# A minibinder against a Clostridium helix-turn-helix transcriptional regulator

The surface covered on this target, a helix-turn-helix transcriptional regulator from Clostridium, spans two helices and the loop between them. It presents a tyrosine, positively charged side chains and several small polar groups. An 88-residue minibinder lies across it using helices 1 and 3.

Target sequence: MYHFFSEIFYKLRKEYNYTQYKLGKLLNISRSTISKYESGDLFPATHTLIKIARVFKVSVDYLIGLSDER

Starting binder sequence: SLTEDDVMDLLQDAIDRAKSAEEAIAGINRIVREYPEFDTAKVYRELVEFYKMVIKNENPSPEKRAILEEVIAVAERRAAELKGSAGQ

Computed backbone of the complex, before any changes:
């Protein structure tokens, strides 16, 4: 169900050279939750999605696959 | 070479996989011993802050919470012991 987000999220984390620990610290979520986002087992709540967009300086539309524009 | 973030990632993987507090603490001991070049007191404080956040924000199962609370207690004690020594 959430494979577009999971693929984009993983790509952005790797692009920024963040470990799952570091990204979890920035987003105030567990490393386990980061892993679930990347596997597609979990989709972030709206407020977390907004934080993710801010951390990676991308649009929400990009994160969820509605736009190729960041 | 490994960064502090890499060491923290290894520590959290060991803690997150552990089926008991004893197993989690054994993993912590092994990793801290293997990477003595990092500030151990800081590592323990980072673990405390992070897992207190996890408990608050993610409300883990009673079993997982118990493991994390023990890890926090051990890390708090060890950080305090090292801080007292570091002033020497």
């Amino acid at each position: 169900m959430y494979h577009f987000f999971s693929e984009i999220f993983y790509k952005l984390r790797k692009e920024y050279n963040y470990t799952q620990y570091k990204l979890g610290k920035l987003l105030n979520i567990s490393r386990s939750t980061i892993s679930k986002y990347e596997s597609g087992d979990l989709f972030p709540a709206t407020h977390t999605l907004i934080k993710i967009a801010r951390v990676f300086k991308v649009s929400v539309d990009y994160l969820i696959g509605l736009s190729d524009e960041r | 070479s490994l960064t502090e973030d890499d060491v923290m990632d290894l520590l959290q993987d060991a803690i997150d996989r552990a089926k008991s507090a004893e197993e989690a603490i054994a993993g912590i001991n092994r990793i801290v011993r293997e990477y003595p070049e990092f500030d151990t007191a800081k590592v323990y404080r980072e673990l405390v802050e992070f897992y207190k956040m996890v408990i608050k924000n993610e409300n883990p199962s009673p079993e997982k919470r118990a493991i994390l609370e023990e890890v926090i207690a051990v890390a708090e004690r060890r950080a305090a012991e090292l801080k007292g020594s570091a002033g020497q």

Every structure and effect on binding described here comes from computation, not experiment. Each mutant is made from the best design so far and compared with it, and edits always refer to binder residues.

## The ends and flank of the interface

Problem: Will E58K let the binder engage the target more strongly?

Solution: No, less strongly, by prediction. In binder helix 3, E58 rests against target S30 and hydrogen-bonds to its backbone, its side chain and target T33. Lysine cannot accept hydrogen bonds as glutamate does, a likely cause, although the mutant's placement is uncertain.

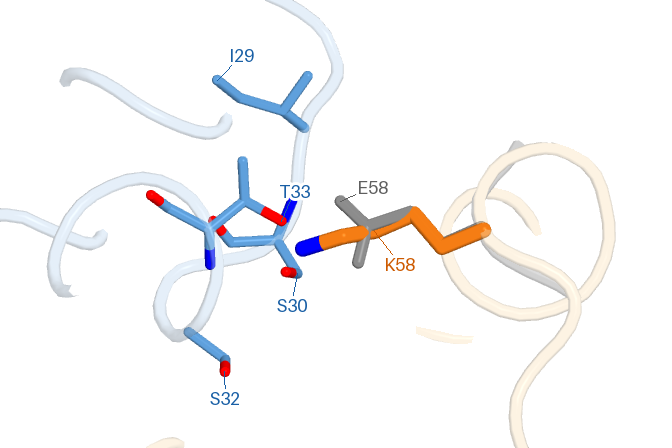
E58K is overlaid on the earlier pose near target I29, S30, S32 and T33, with the old side chain gray, the new one orange and target residues blue. Here and below, any dashes link polar atoms that lie close in one sampled model; the discussion ignores those that don't recur across predictions.

Problem: I'm planning to introduce E58A. What happens to binding?

Solution: Predicted binding decreases. No dependable complex emerges, but alanine lacks the carboxylate that holds target S30 and T33. Losing that group appears harmful even without a charge reversal.

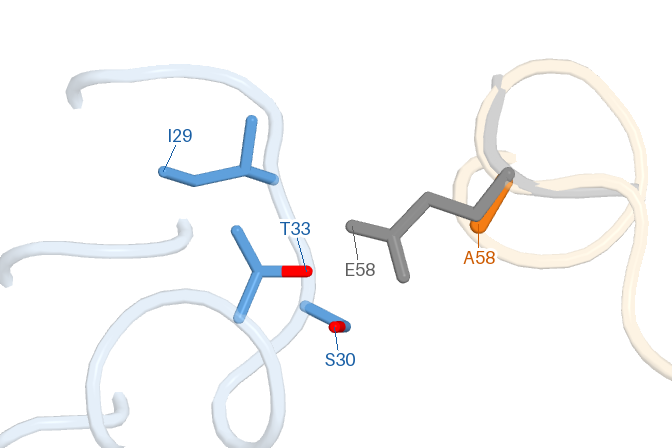
E58A is overlaid on the earlier pose beside target I29, S30 and T33.

Problem: Would the D5S mutant be a stronger or a weaker candidate for binding?

Solution: Weaker, the prediction suggests. D5, in binder helix 1, lies against target Y21 and K22. Serine is shorter and uncharged, so it may forfeit attraction to the lysine; its own contacts are unresolved.

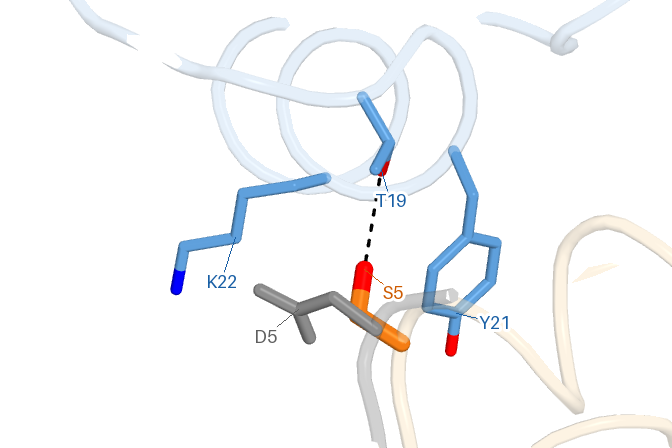
D5S is shown with target T19, Y21 and K22.

Problem: Evaluate D5Q: better binder, worse binder, or equivalent?

Solution: A worse binder, as modelled, with no reliable placement. Both a shorter and a longer neutral residue fall behind aspartate, suggesting that negative charge near target K22 matters.

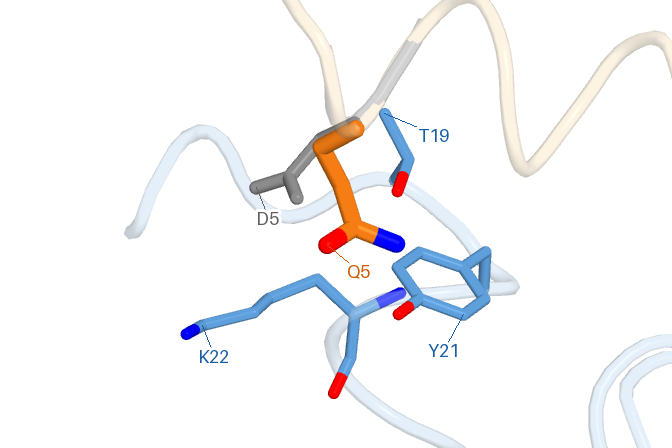
D5Q is overlaid on the earlier pose near target T19, Y21 and K22.

Problem: Characterise the binding outcome of E46V.

Solution: Impaired binding is predicted. E46, in binder helix 3, hydrogen-bonds to target Y21 and forms a salt bridge with target K25. The new arrangement is uncertain, but valine's side chain can make neither interaction.

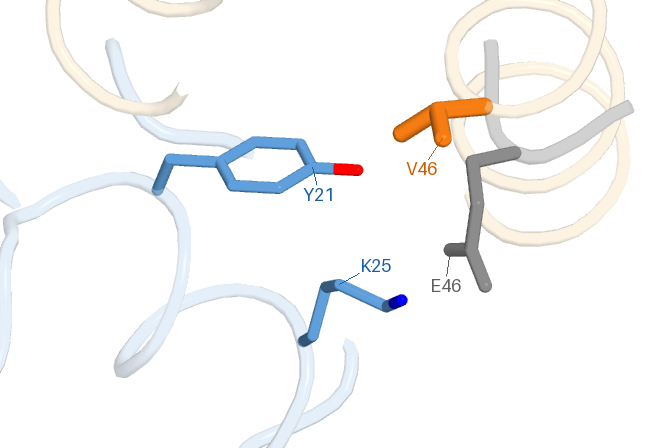
E46V appears beside target Y21 and K25.

Problem: Does binding get worse or better with V43I?

Solution: Better, according to the prediction. Neither residue at this helix 3 position touches the target consistently, although binder F50 gains contact with target G24. The larger isoleucine may adjust the binder's internal packing. V43I is carried forward.

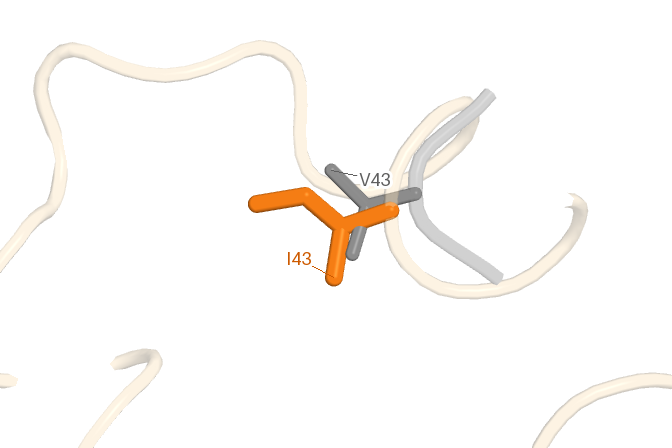
V43I is shown with no target residue near enough to draw.

## Contacts around target Y21 and the connecting loop

Problem: Will D9E let the binder engage the target more strongly?

Solution: No, far less strongly, as computed. In helix 1, D9 sits against target T19 and Y21, hydrogen-bonds to the latter's backbone and pairs with target R31. Glutamate keeps the charge yet yields no trustworthy pose, suggesting that aspartate's shorter reach matters.

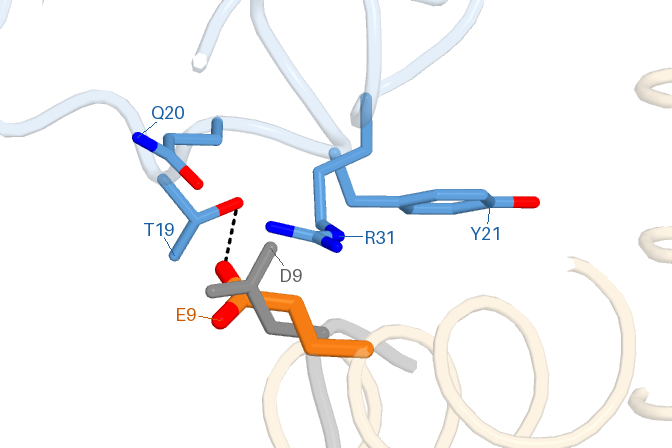
D9E is shown among target T19, Q20, Y21 and R31.

Problem: If I introduce V54N, what happens to binding?

Solution: Modelled binding decreases sharply. V54, in helix 3, nestles against target S30. Asparagine may bring a polar amide into a space suited to compact nonpolar packing, though its position cannot be established.

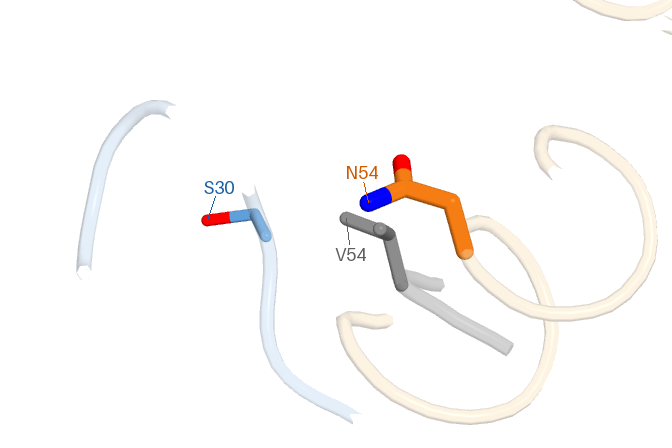
V54N appears next to target S30.

Problem: Would N57G make a stronger or a weaker candidate?

Solution: Much weaker, by prediction, and without a well-defined complex. Binder N57 hydrogen-bonds to the backbone of target loop residue N28. Glycine removes the side chain and may also loosen helix 3.

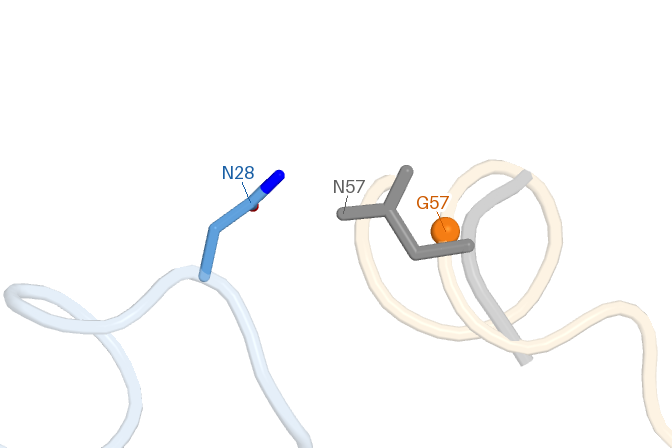
N57G is shown beside target N28.

Problem: Evaluate D9W: better binder, worse binder, or equivalent?

Solution: A far worse binder is expected. Tryptophan cannot reproduce aspartate's salt bridge to target R31 and probably crowds the backbone at target Y21, though no pose is dependable. Like D9E, this points to a need for a short acid.

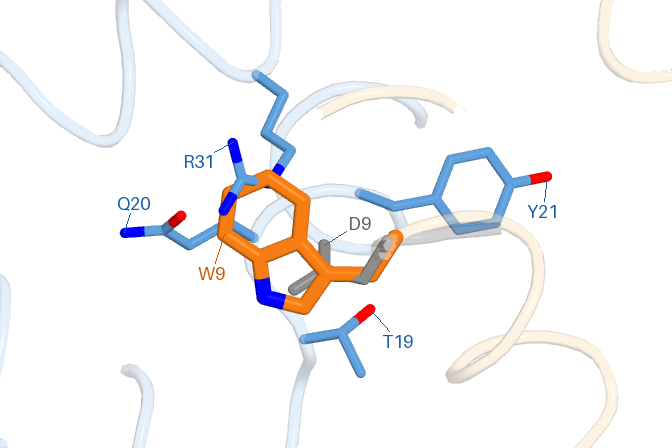
D9W is overlaid on the earlier pose among target T19, Q20, Y21 and R31.

Problem: Characterise the binding outcome of E46P.

Solution: Severely impaired binding, as modelled. In the best design so far, E46 hydrogen-bonds to target Y21. Proline cannot do the same and tends to disrupt helices, which may explain why the mutant has no clear placement.

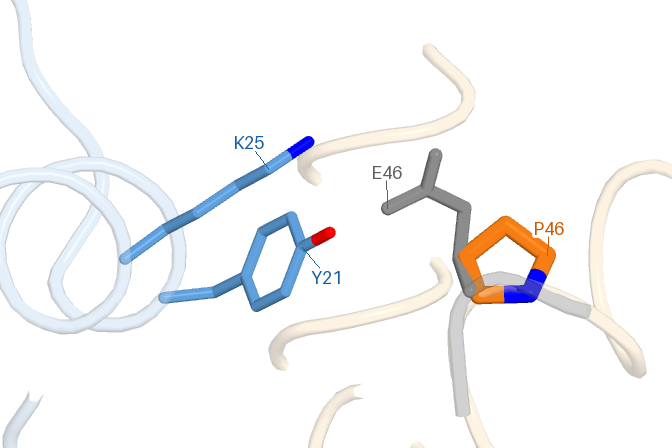
E46P appears with target Y21 and K25.

Problem: Can you tell me whether binding gets worse or better with E58L?

Solution: Far worse, the prediction indicates. Leucine offers bulk but none of glutamate's hydrogen bonds to target S30 and T33. Its contacts are uncertain, yet filling the space appears insufficient.

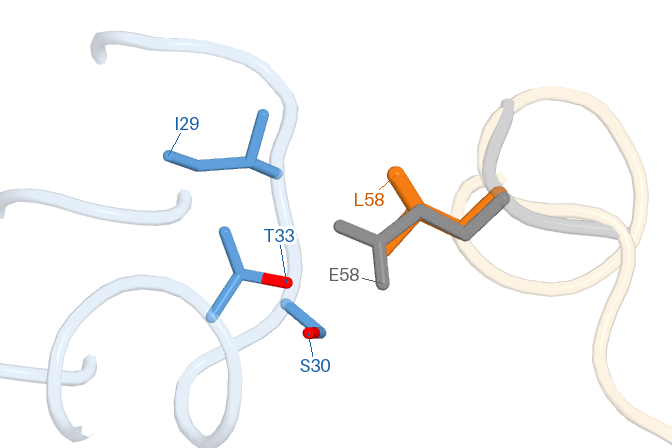
E58L is overlaid on the earlier pose near target I29, S30 and T33.

## The surface around target T19, Y21 and R31

Problem: Will D6E let the binder engage the target more strongly?

Solution: Yes, more strongly, by prediction. This helix 1 position only grazes target T19 before and after, and keeps its charge, so the contacts do not explain the gain. D6E is kept, giving V43I+D6E.

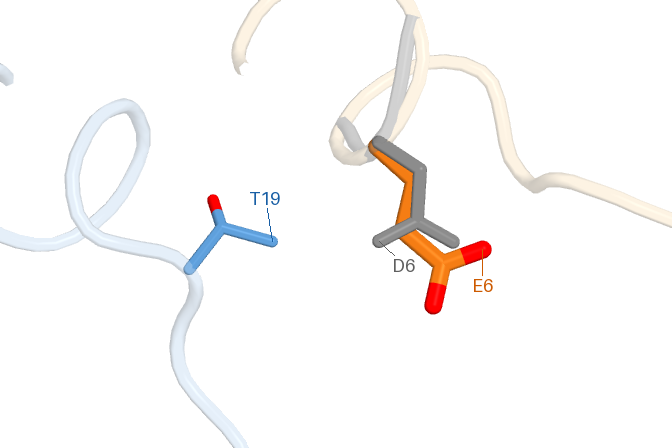
D6E is shown near target T19.

Problem: I'm planning to introduce E46H. What happens to binding?

Solution: Computed binding decreases greatly. Glutamate's hydrogen bond to target Y21 and salt bridge with target K25 give way to a glancing contact with the tyrosine. Histidine, usually neutral, seems a poor substitute for the acid.

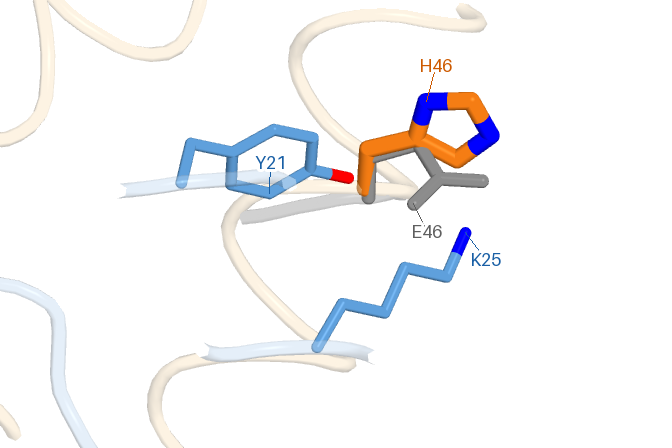
E46H is shown beside target Y21 and K25.

Problem: Would the Q12T mutant be a stronger or a weaker candidate?

Solution: Much stronger, the prediction suggests. In helix 1, Q12 touches target Y21, whereas threonine lies against both that residue and target R31. Its compact, branched shape may fit them better. Meanwhile, binder D5 loses contact with target Y21, and binder E46 loses its bonds to target Y21 and K25, so those interactions appear dispensable in this setting. Q12T is carried forward.

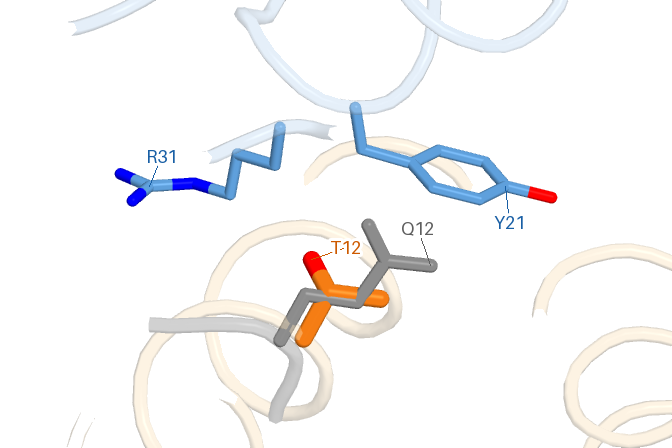
Q12T appears with target Y21 and R31.

## Binder helix 3 along the target loop

Problem: Evaluate M53R: better binder, worse binder, or equivalent?

Solution: About equivalent, as modelled. Methionine touches target N28 and I29, while arginine keeps only the former. Binder D16 gains a hydrogen bond to the backbone of target R31 and contact with target S32, but binder R17 comes close to the like-charged target R31. These changes may cancel out, and M53 stays.

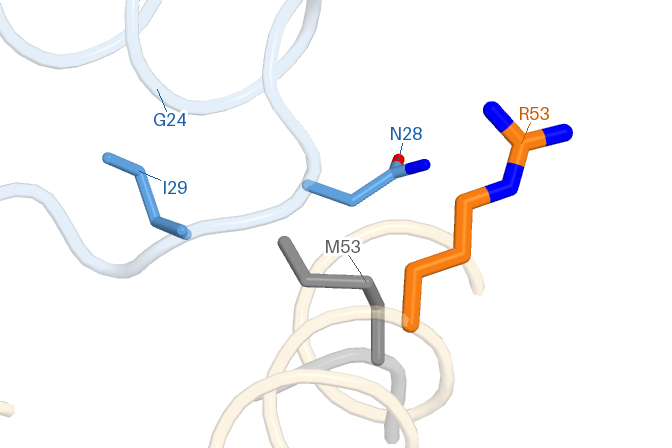
M53R is shown with target G24, N28 and I29.

Problem: Characterise the binding outcome of E58A when added to V43I+D6E+Q12T.

Solution: Greatly impaired binding is predicted. E58 here lies against target I29 and S30 and hydrogen-bonds to target S30 and T33, whereas alanine merely brushes the serine. The gains elsewhere apparently cannot replace this network.

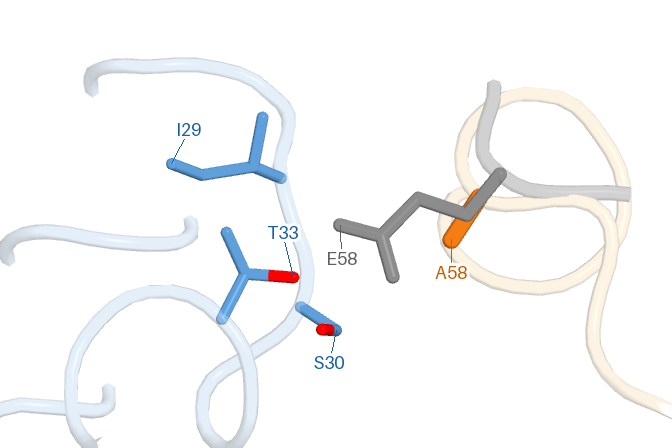
E58A appears beside target I29, S30 and T33.

Problem: Does binding get worse or better with F50L?

Solution: Far worse, according to the prediction. Binder F50 spans target Y21, K25 and S30, while leucine reaches only the tyrosine. Binder E46 regains its hydrogen bond to target Y21, but this seemingly cannot make up for the broad aromatic ring.

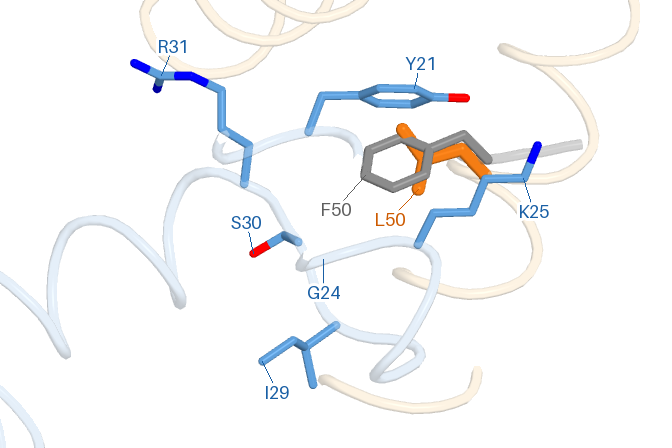
F50L is shown among target Y21, G24, K25, I29, S30 and R31.

## The whole interface

The best design overall is V43I+D6E+Q12T. It is predicted to bind far better than the starting design, with a confidently modelled interface.

Final binder sequence: SLTEDEVMDLLTDAIDRAKSAEEAIAGINRIVREYPEFDTAKIYRELVEFYKMVIKNENPSPEKRAILEEVIAVAERRAAELKGSAGQ

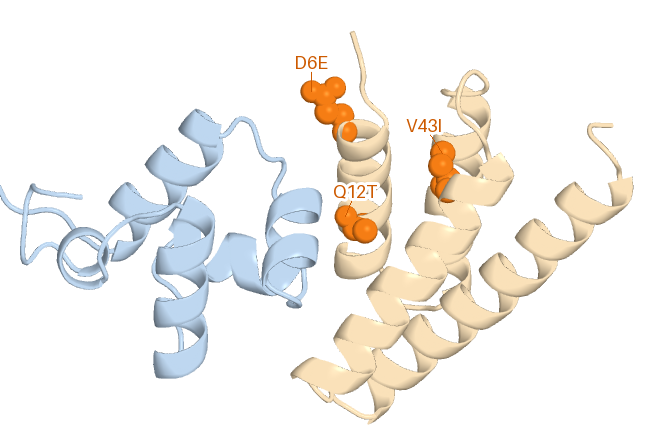
The final complex shows the target in pale blue and the binder in pale orange, with the side chains changed by V43I+D6E+Q12T as orange spheres.

On binder helix 1, the predictions favor acids facing the target's positive charges: aspartate at position 5 beside target K22, and aspartate specifically at position 9, where it reaches target R31 and the backbone of target Q20 and Y21. Threonine at position 12 fits against target Y21 and R31. Binder M8, D13 and D16 also make contact, but are untested.

On helix 3, they favor a broad aromatic ring at position 50, compact valine at 54, hydrogen-bonding asparagine at 57, and glutamate at 58 to hold target S30 and T33. Position 53 accepts methionine or arginine. Binder E6 and I43 are favored despite little or no direct contact.

The predictions argue against enlarging binder D9, neutralizing D5, removing the E58 carboxylate, shrinking F50, or placing asparagine at 54 or glycine at 57. Glutamate also remains the safer choice at binder position 46, although its replacements are tested only before Q12T removes its target contacts.